Client: My target is a PrcB C-terminal domain-containing protein from Salinisphaera sp. LB1, possibly just one domain of it, and I have an 89-residue minibinder.

Target: MVGKSTYCGTPSQASEVHYFADPDAFQNWIDYRNVNGFNPKMARNGVLIVEMGQRPTGGYDIQLDGKKTGIKNNVLTIGMDWHAPRLDAAVSQAMITPCVALHLPQGQYNKVKVVDQLGNLRGSADVNSSAKGS

Starting binder: GVKINPDEVEIDDVKKVSFKPLSPNILPLYVETEDAYYGVSIFRNNKGKLIIAVEPADKKSLVKIEKDAKMPGAEIELTKDGKLKIKLQ

What is the site like?

Consultant: It spans the target's strand residues Trp82 to Ala84 and Arg122, plus loops around Gln13, Met52 to Tyr60, Pro85 to Met95 and Asp116 to Asn120. All the structures and outcomes here are computed predictions, not measurements. Each step edits the current lead, initially your starting binder, and is compared with it.

Client: What does E55R do?

Consultant: Computed binding goes down sharply. The binder's strand residue Glu55 lies against the target's Met52 and Ala84 and forms a salt bridge with its Arg55. The variant has no reliable predicted placement, plausibly because one arginine now faces another.

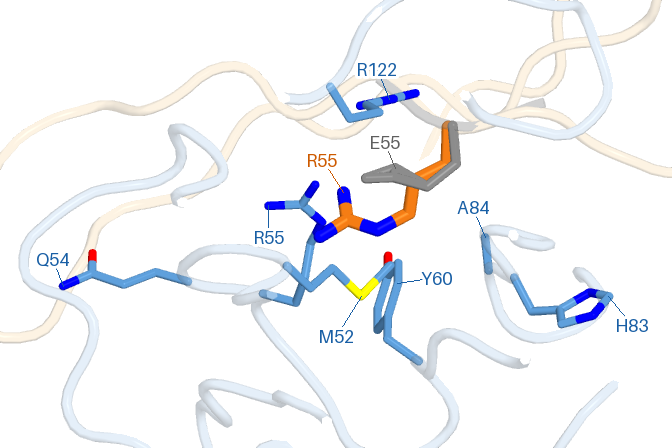
E55R laid onto the earlier design's pose near target Met52, Arg55 and Ala84, with the old side chain gray, the new one orange and target residues blue. Each close-up shows one of several predicted models, with close polar atoms joined by dashes; the discussion ignores those that don't recur across predictions.

Client: And P56Y, next along that strand?

Consultant: Computed binding goes up, making this the current lead. Tyr56 keeps proline's contacts with the target's Asp116, Gln117 and Leu118, and adds hydrogen bonds to Asp116 and Asn120 and backbone pairing with Trp82 and Ala84. Unlike proline, tyrosine offers a backbone NH and a hydroxyl, which probably helps. The binder's Tyr30 also gains a hydrogen bond to the target's Pro85 backbone, though some contacts elsewhere disappear.

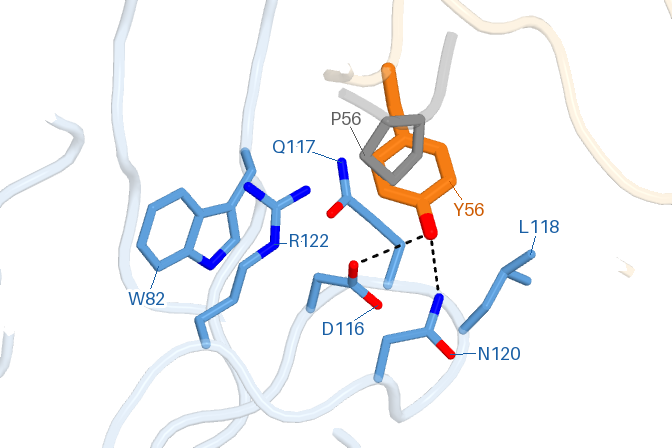
P56Y with target Trp82, Asp116, Gln117, Leu118 and Asn120.

Client: What about A57K/I65Q?

Consultant: The pair sends computed binding far down. Both are binder loop positions: Ala57 grazes the target's Ala84 and Pro85, and Ile65 rests on its Leu87. The variant cannot be placed with confidence. Crowding or lost hydrophobic contact could contribute, but neither edit can be blamed alone.

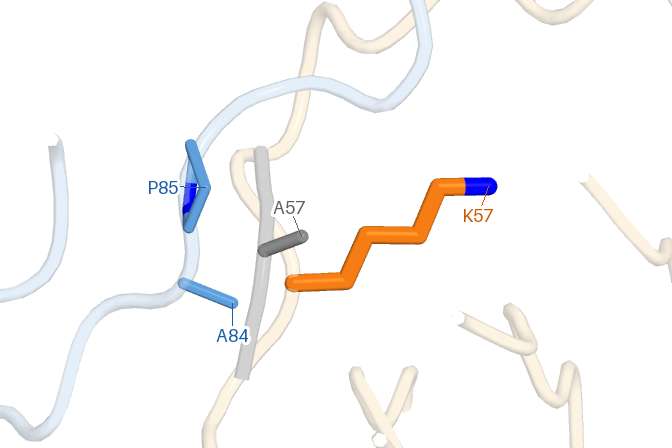
A57K with target Ala84 and Pro85.

Client: How does I51L fare?

Consultant: Computed binding rises, and the current lead takes on Leu51. Either side chain at this strand position lies against the target's Gln13. The binder's Ser41 regains a hydrogen bond to the target's Tyr60, while its Asp58 loses contact with Arg86. Leucine's different branching may seat the strand better.

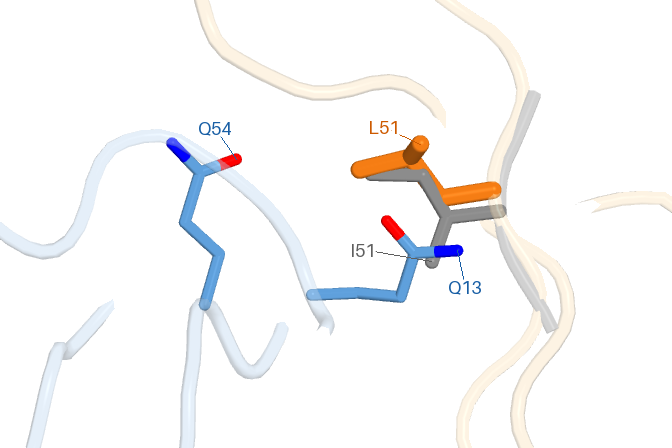
I51L with target Gln13 and Gln54.

Client: What happens with L62D?

Consultant: Up goes computed binding, so Asp62 joins the current lead. The binder's Leu62 only brushes the target's Asp88 from a loop, and aspartate makes no lasting contact. The contacts don't explain the gain.

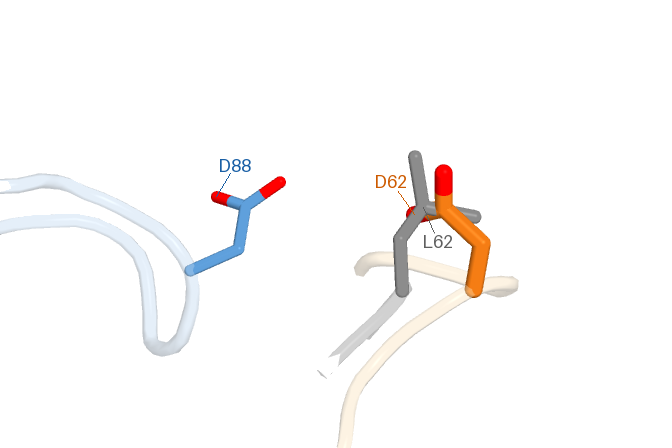
L62D with target Asp88.

Client: And I65W?

Consultant: There is a large drop in computed binding. Neither residue at this loop position holds a contact with the target here. However, the binder's Lys20 loses its hydrogen bonds to the target's Leu87 and Ala89 backbone, and its Ile26 leaves Gln93. The bulky indole may disturb its surroundings.

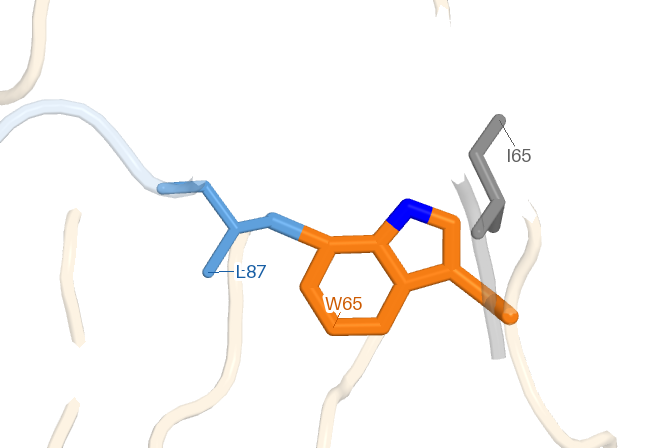
I65W with target Leu87.

Client: What does E55L give?

Consultant: Computed binding falls steeply. In the current lead, Glu55 forms salt bridges with the target's Arg55 and Arg122 while touching Met52, Tyr60 and Ala84. With leucine, no dependable binding arrangement emerges. Hydrophobic contact apparently cannot replace the negative charge.

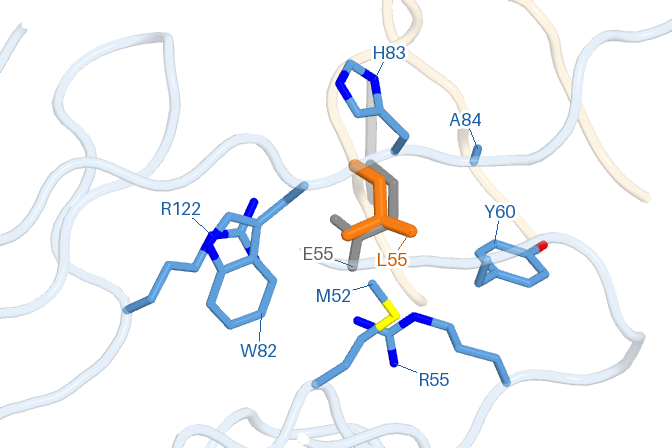
E55L with target Met52, Arg55, Tyr60, Ala84 and Arg122.

Client: How about L51A?

Consultant: It takes computed binding down a long way. Alanine still touches the target's Gln13, but the binder loses hydrogen bonds from Pro6 to Gln13 and from Asn45 to Gln54, and its Phe43 leaves the target's Arg55. Leucine's bulk seems to support these surrounding contacts.

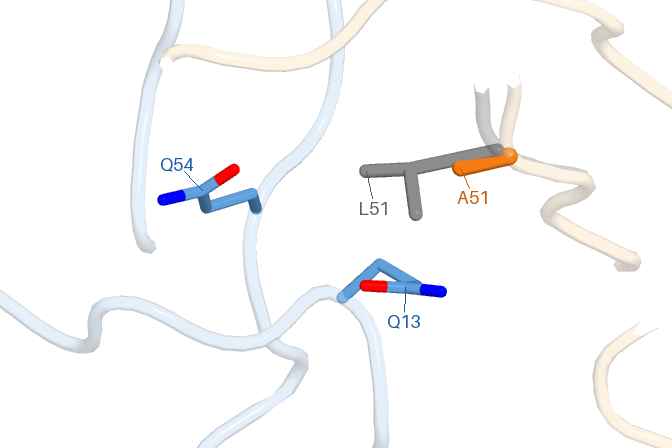
L51A with target Gln13 and Gln54.

Client: What is the effect of K20M?

Consultant: Computed binding goes down heavily. From a binder loop, Lys20 lies along the target's Leu87 and hydrogen-bonds to the backbone of Leu87 and Ala89. Methionine keeps the nonpolar contact but has no donor for those bonds. The binder's Leu22 and Ile26 also let go of the target's Gln93, suggesting that lysine secures this whole edge.

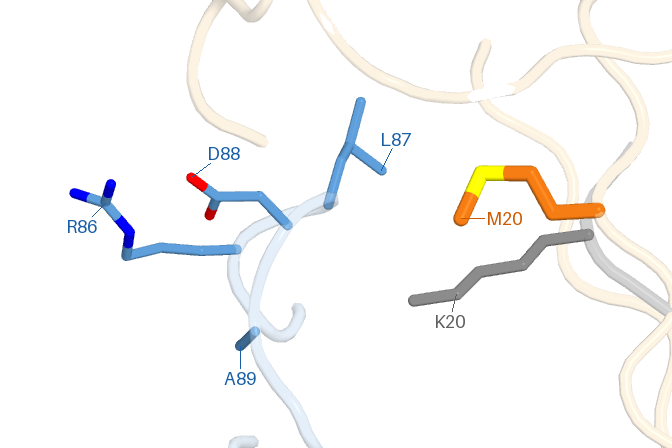
K20M with target Leu87, Asp88 and Ala89.

Client: And K20R?

Consultant: Computed binding holds about level, so Lys20 stays. Arginine reproduces the hydrogen bonds to the target's Leu87 and Ala89 and the contact with Leu87, though the binder's Tyr30 stops resting on Pro85. A long, positive hydrogen-bond donor appears to be what counts.

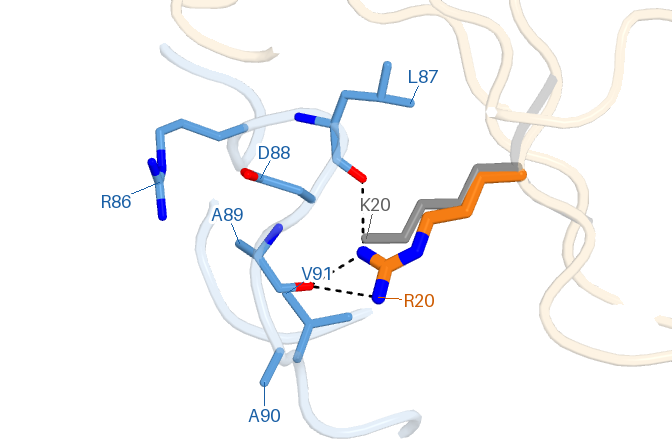
K20R with target Leu87, Asp88 and Ala89.

Client: What comes of E55D?

Consultant: Computed binding climbs, and Asp55 enters the current lead. It keeps the salt bridge to the target's Arg55 and the contacts with Met52, Tyr60 and Ala84, but gives up the bridge to Arg122. The binder's Ile52 gains a backbone hydrogen bond to the target's Gln13, Ala53 also reaches Gln13, and Ala36 meets Leu118. The shorter acid may let the strand settle closer.

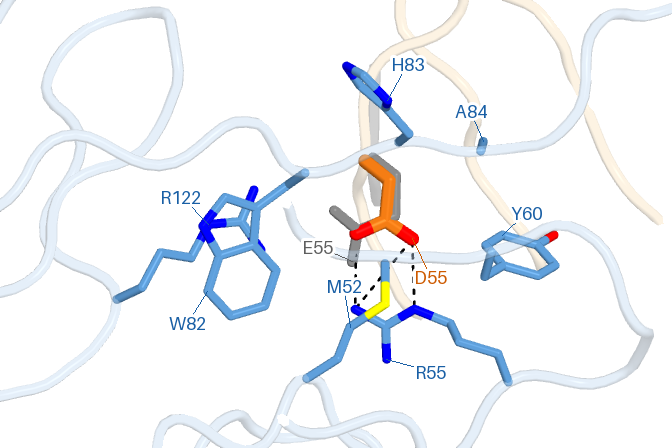
E55D with target Met52, Arg55, Tyr60, Ala84 and Arg122.

Client: What does I65W do on this lead?

Consultant: Computed binding goes down, though less drastically than before. Tryptophan now rests on the target's Leu87, which isoleucine only skims, while the binder's Lys60 loses contact with Arg86. More surface against Leu87 is apparently not enough.

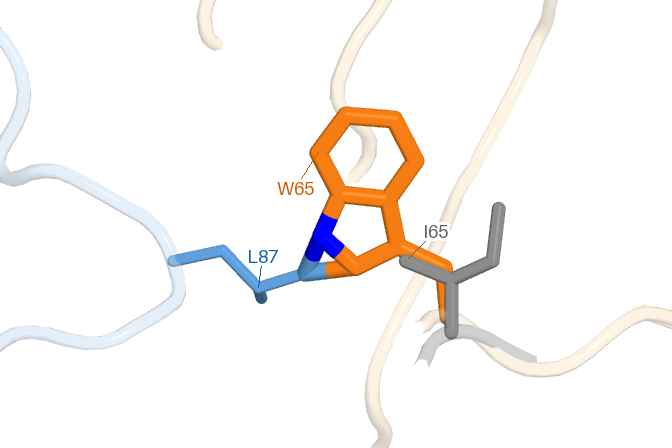
I65W with target Leu87.

Client: And S18Q?

Consultant: Computed binding is essentially unchanged, and the edit is not kept. Glutamine reaches from its binder strand onto the target's Leu87, which serine hardly meets, and the binder's Val63 gains contact there too. Again, extra contact with Leu87 brings no clear predicted benefit.

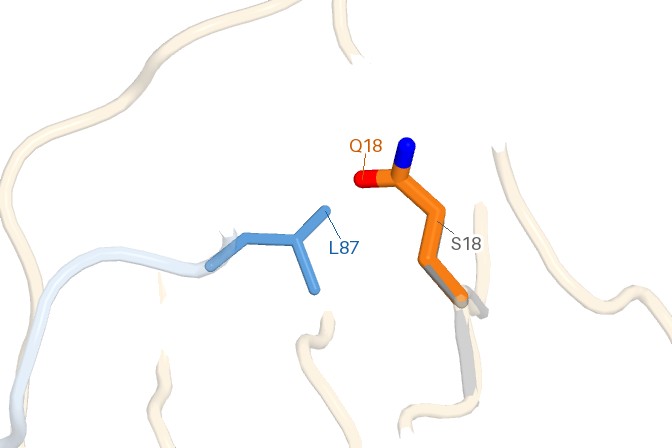
S18Q with target Leu87.

Client: How does D58E turn out?

Consultant: It leaves computed binding about where it is, so Asp58 remains. This binder loop residue lies against the target's Arg86, whereas glutamate only grazes it. Neither forms a salt bridge, and the contact seems to matter little.

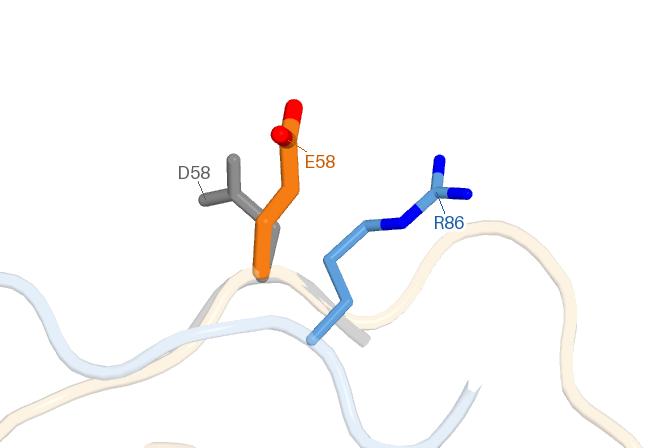
D58E with target Arg86.

Client: What about F43W/Y56P?

Consultant: Together they bring computed binding down. On its binder strand, Trp43 keeps phenylalanine's contacts with the target's Gln54, Arg55 and Pro56 but trades Met95 for Gln13. Pro56 retains backbone pairing with Ala84, yet loses it with Trp82, along with the hydrogen bonds to Asp116 and Asn120. The binder's Asn45 and Ile52 also lose hydrogen bonds. The drop fits tyrosine's earlier advantage, but the two edits cannot be separated here.

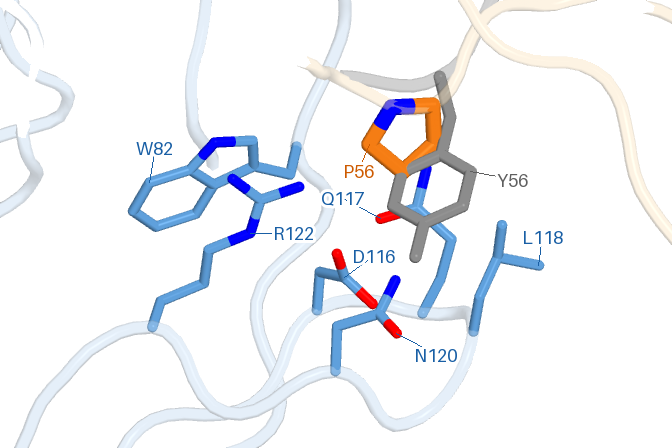
Y56P with target Trp82, Asp116, Leu118 and Asn120.

Client: And Y30L?

Consultant: There is little change in computed binding, and the current lead keeps Tyr30. This strand residue covers the target's Pro85, Arg86 and Leu87 and hydrogen-bonds to the Pro85 backbone. Leucine retains only Leu87, and the binder's Lys20 loses its bond to Ala89. The contacts don't explain why these losses cost so little.

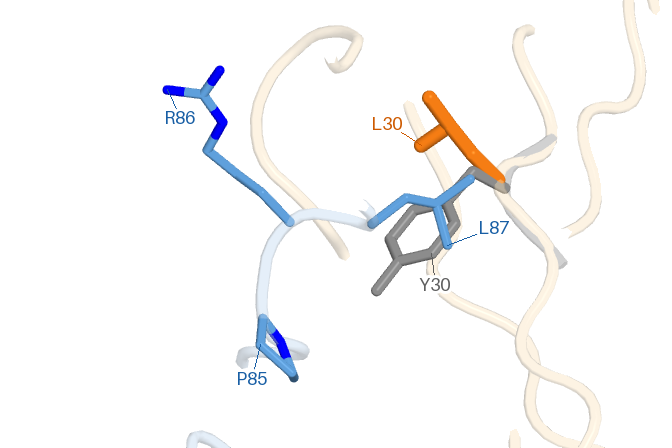
Y30L with target Pro85, Arg86 and Leu87.

Client: What does S61N/I65Y do?

Consultant: Computed binding goes up, and both edits pass into the current lead. Neither serine nor asparagine at binder loop position 61 keeps hold of the target. Tyr65 lies on the target's Leu87 and hydrogen-bonds to its backbone, a bond that isoleucine and tryptophan do not make, while the binder's Lys60 leaves Arg86. The new bond is a plausible cause, but Asn61 may contribute indirectly.

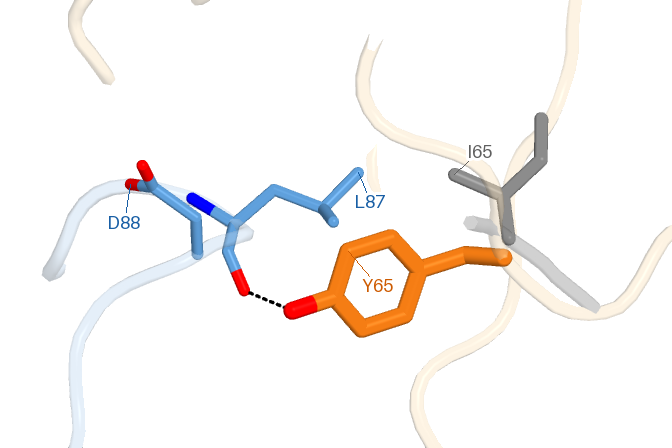
I65Y with target Leu87 and Asp88.

Client: And D55E?

Consultant: Computed binding drops a great deal. Glutamate keeps the salt bridge to the target's Arg55 and restores the one to Arg122. Yet the binder's Ile52 and Ala53 lose their hold on Gln13, and its Phe43 leaves Met95. This largely mirrors E55D, suggesting that the strand's fit outweighs an added salt bridge.

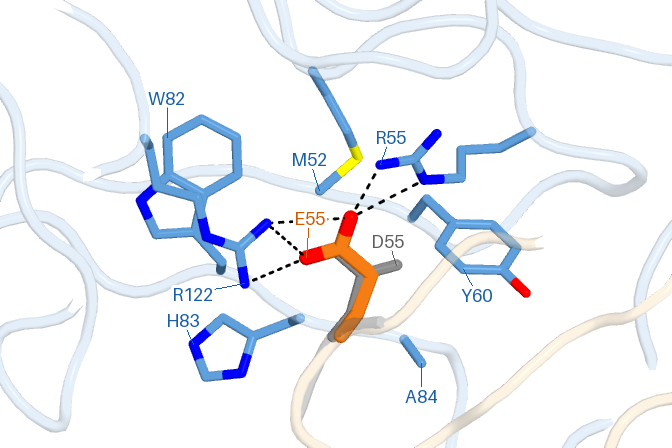
D55E with target Met52, Arg55, Tyr60, Ala84 and Arg122.

Client: What happens with K20E?

Consultant: It sends computed binding down, so Lys20 stays. Glutamate scarcely reaches the target's Leu87 and loses the hydrogen bonds to Leu87 and Ala89. A carboxylate cannot donate to backbone carbonyls, which fits the results with methionine and arginine.

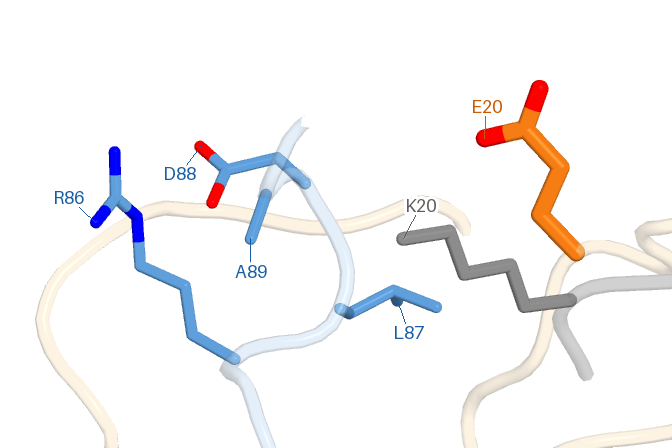
K20E with target Leu87, Asp88 and Ala89.

Client: Which design is best overall?

Consultant: The current lead, carrying I51L/E55D/P56Y/S61N/L62D/I65Y. Its computed binding is far above the starting binder's, and its interface is confidently predicted.

Final binder: GVKINPDEVEIDDVKKVSFKPLSPNILPLYVETEDAYYGVSIFRNNKGKLLIAVDYADKKNDVKYEKDAKMPGAEIELTKDGKLKIKLQ

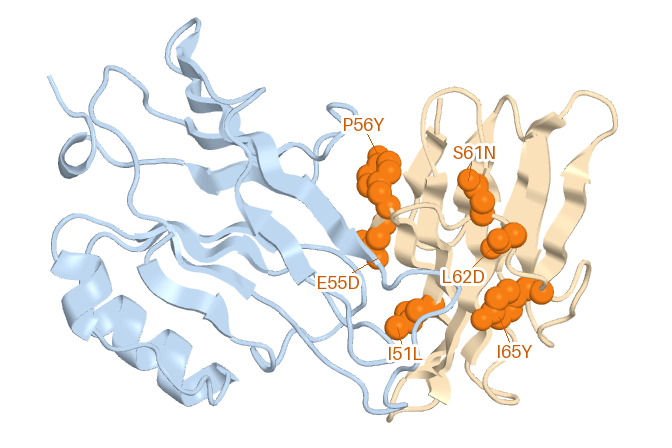
The whole final complex, with the target pale blue, the binder pale orange and side chains that differ from the start as orange spheres.

Client: So what does this target want from a binder?

Consultant: The predictions favor an interface built on the binder strand from 51 to 56. Position 55 does best with a short acid facing the target's Arg55. Tyrosine at 56 pairs with the backbone of Trp82 and Ala84 and hydrogen-bonds to Asp116 and Asn120. Leucine at 51 supplies bulk beside Gln13, and the binder's Phe43 covers the target's Gln54 to Pro56.

At the target's Leu87 loop, the predictions favor hydrogen bonds to the backbone: lysine or arginine at binder position 20, and probably tyrosine at 65, seen only alongside Asn61. Aspartate at 62 is favored for unclear reasons, while positions 18, 30 and 58 tolerate the edits tried.

They argue against arginine, leucine or the longer glutamate at 55, alanine at 51, methionine or glutamate at 20, tryptophan at 65, and the pairs A57K/I65Q and F43W/Y56P.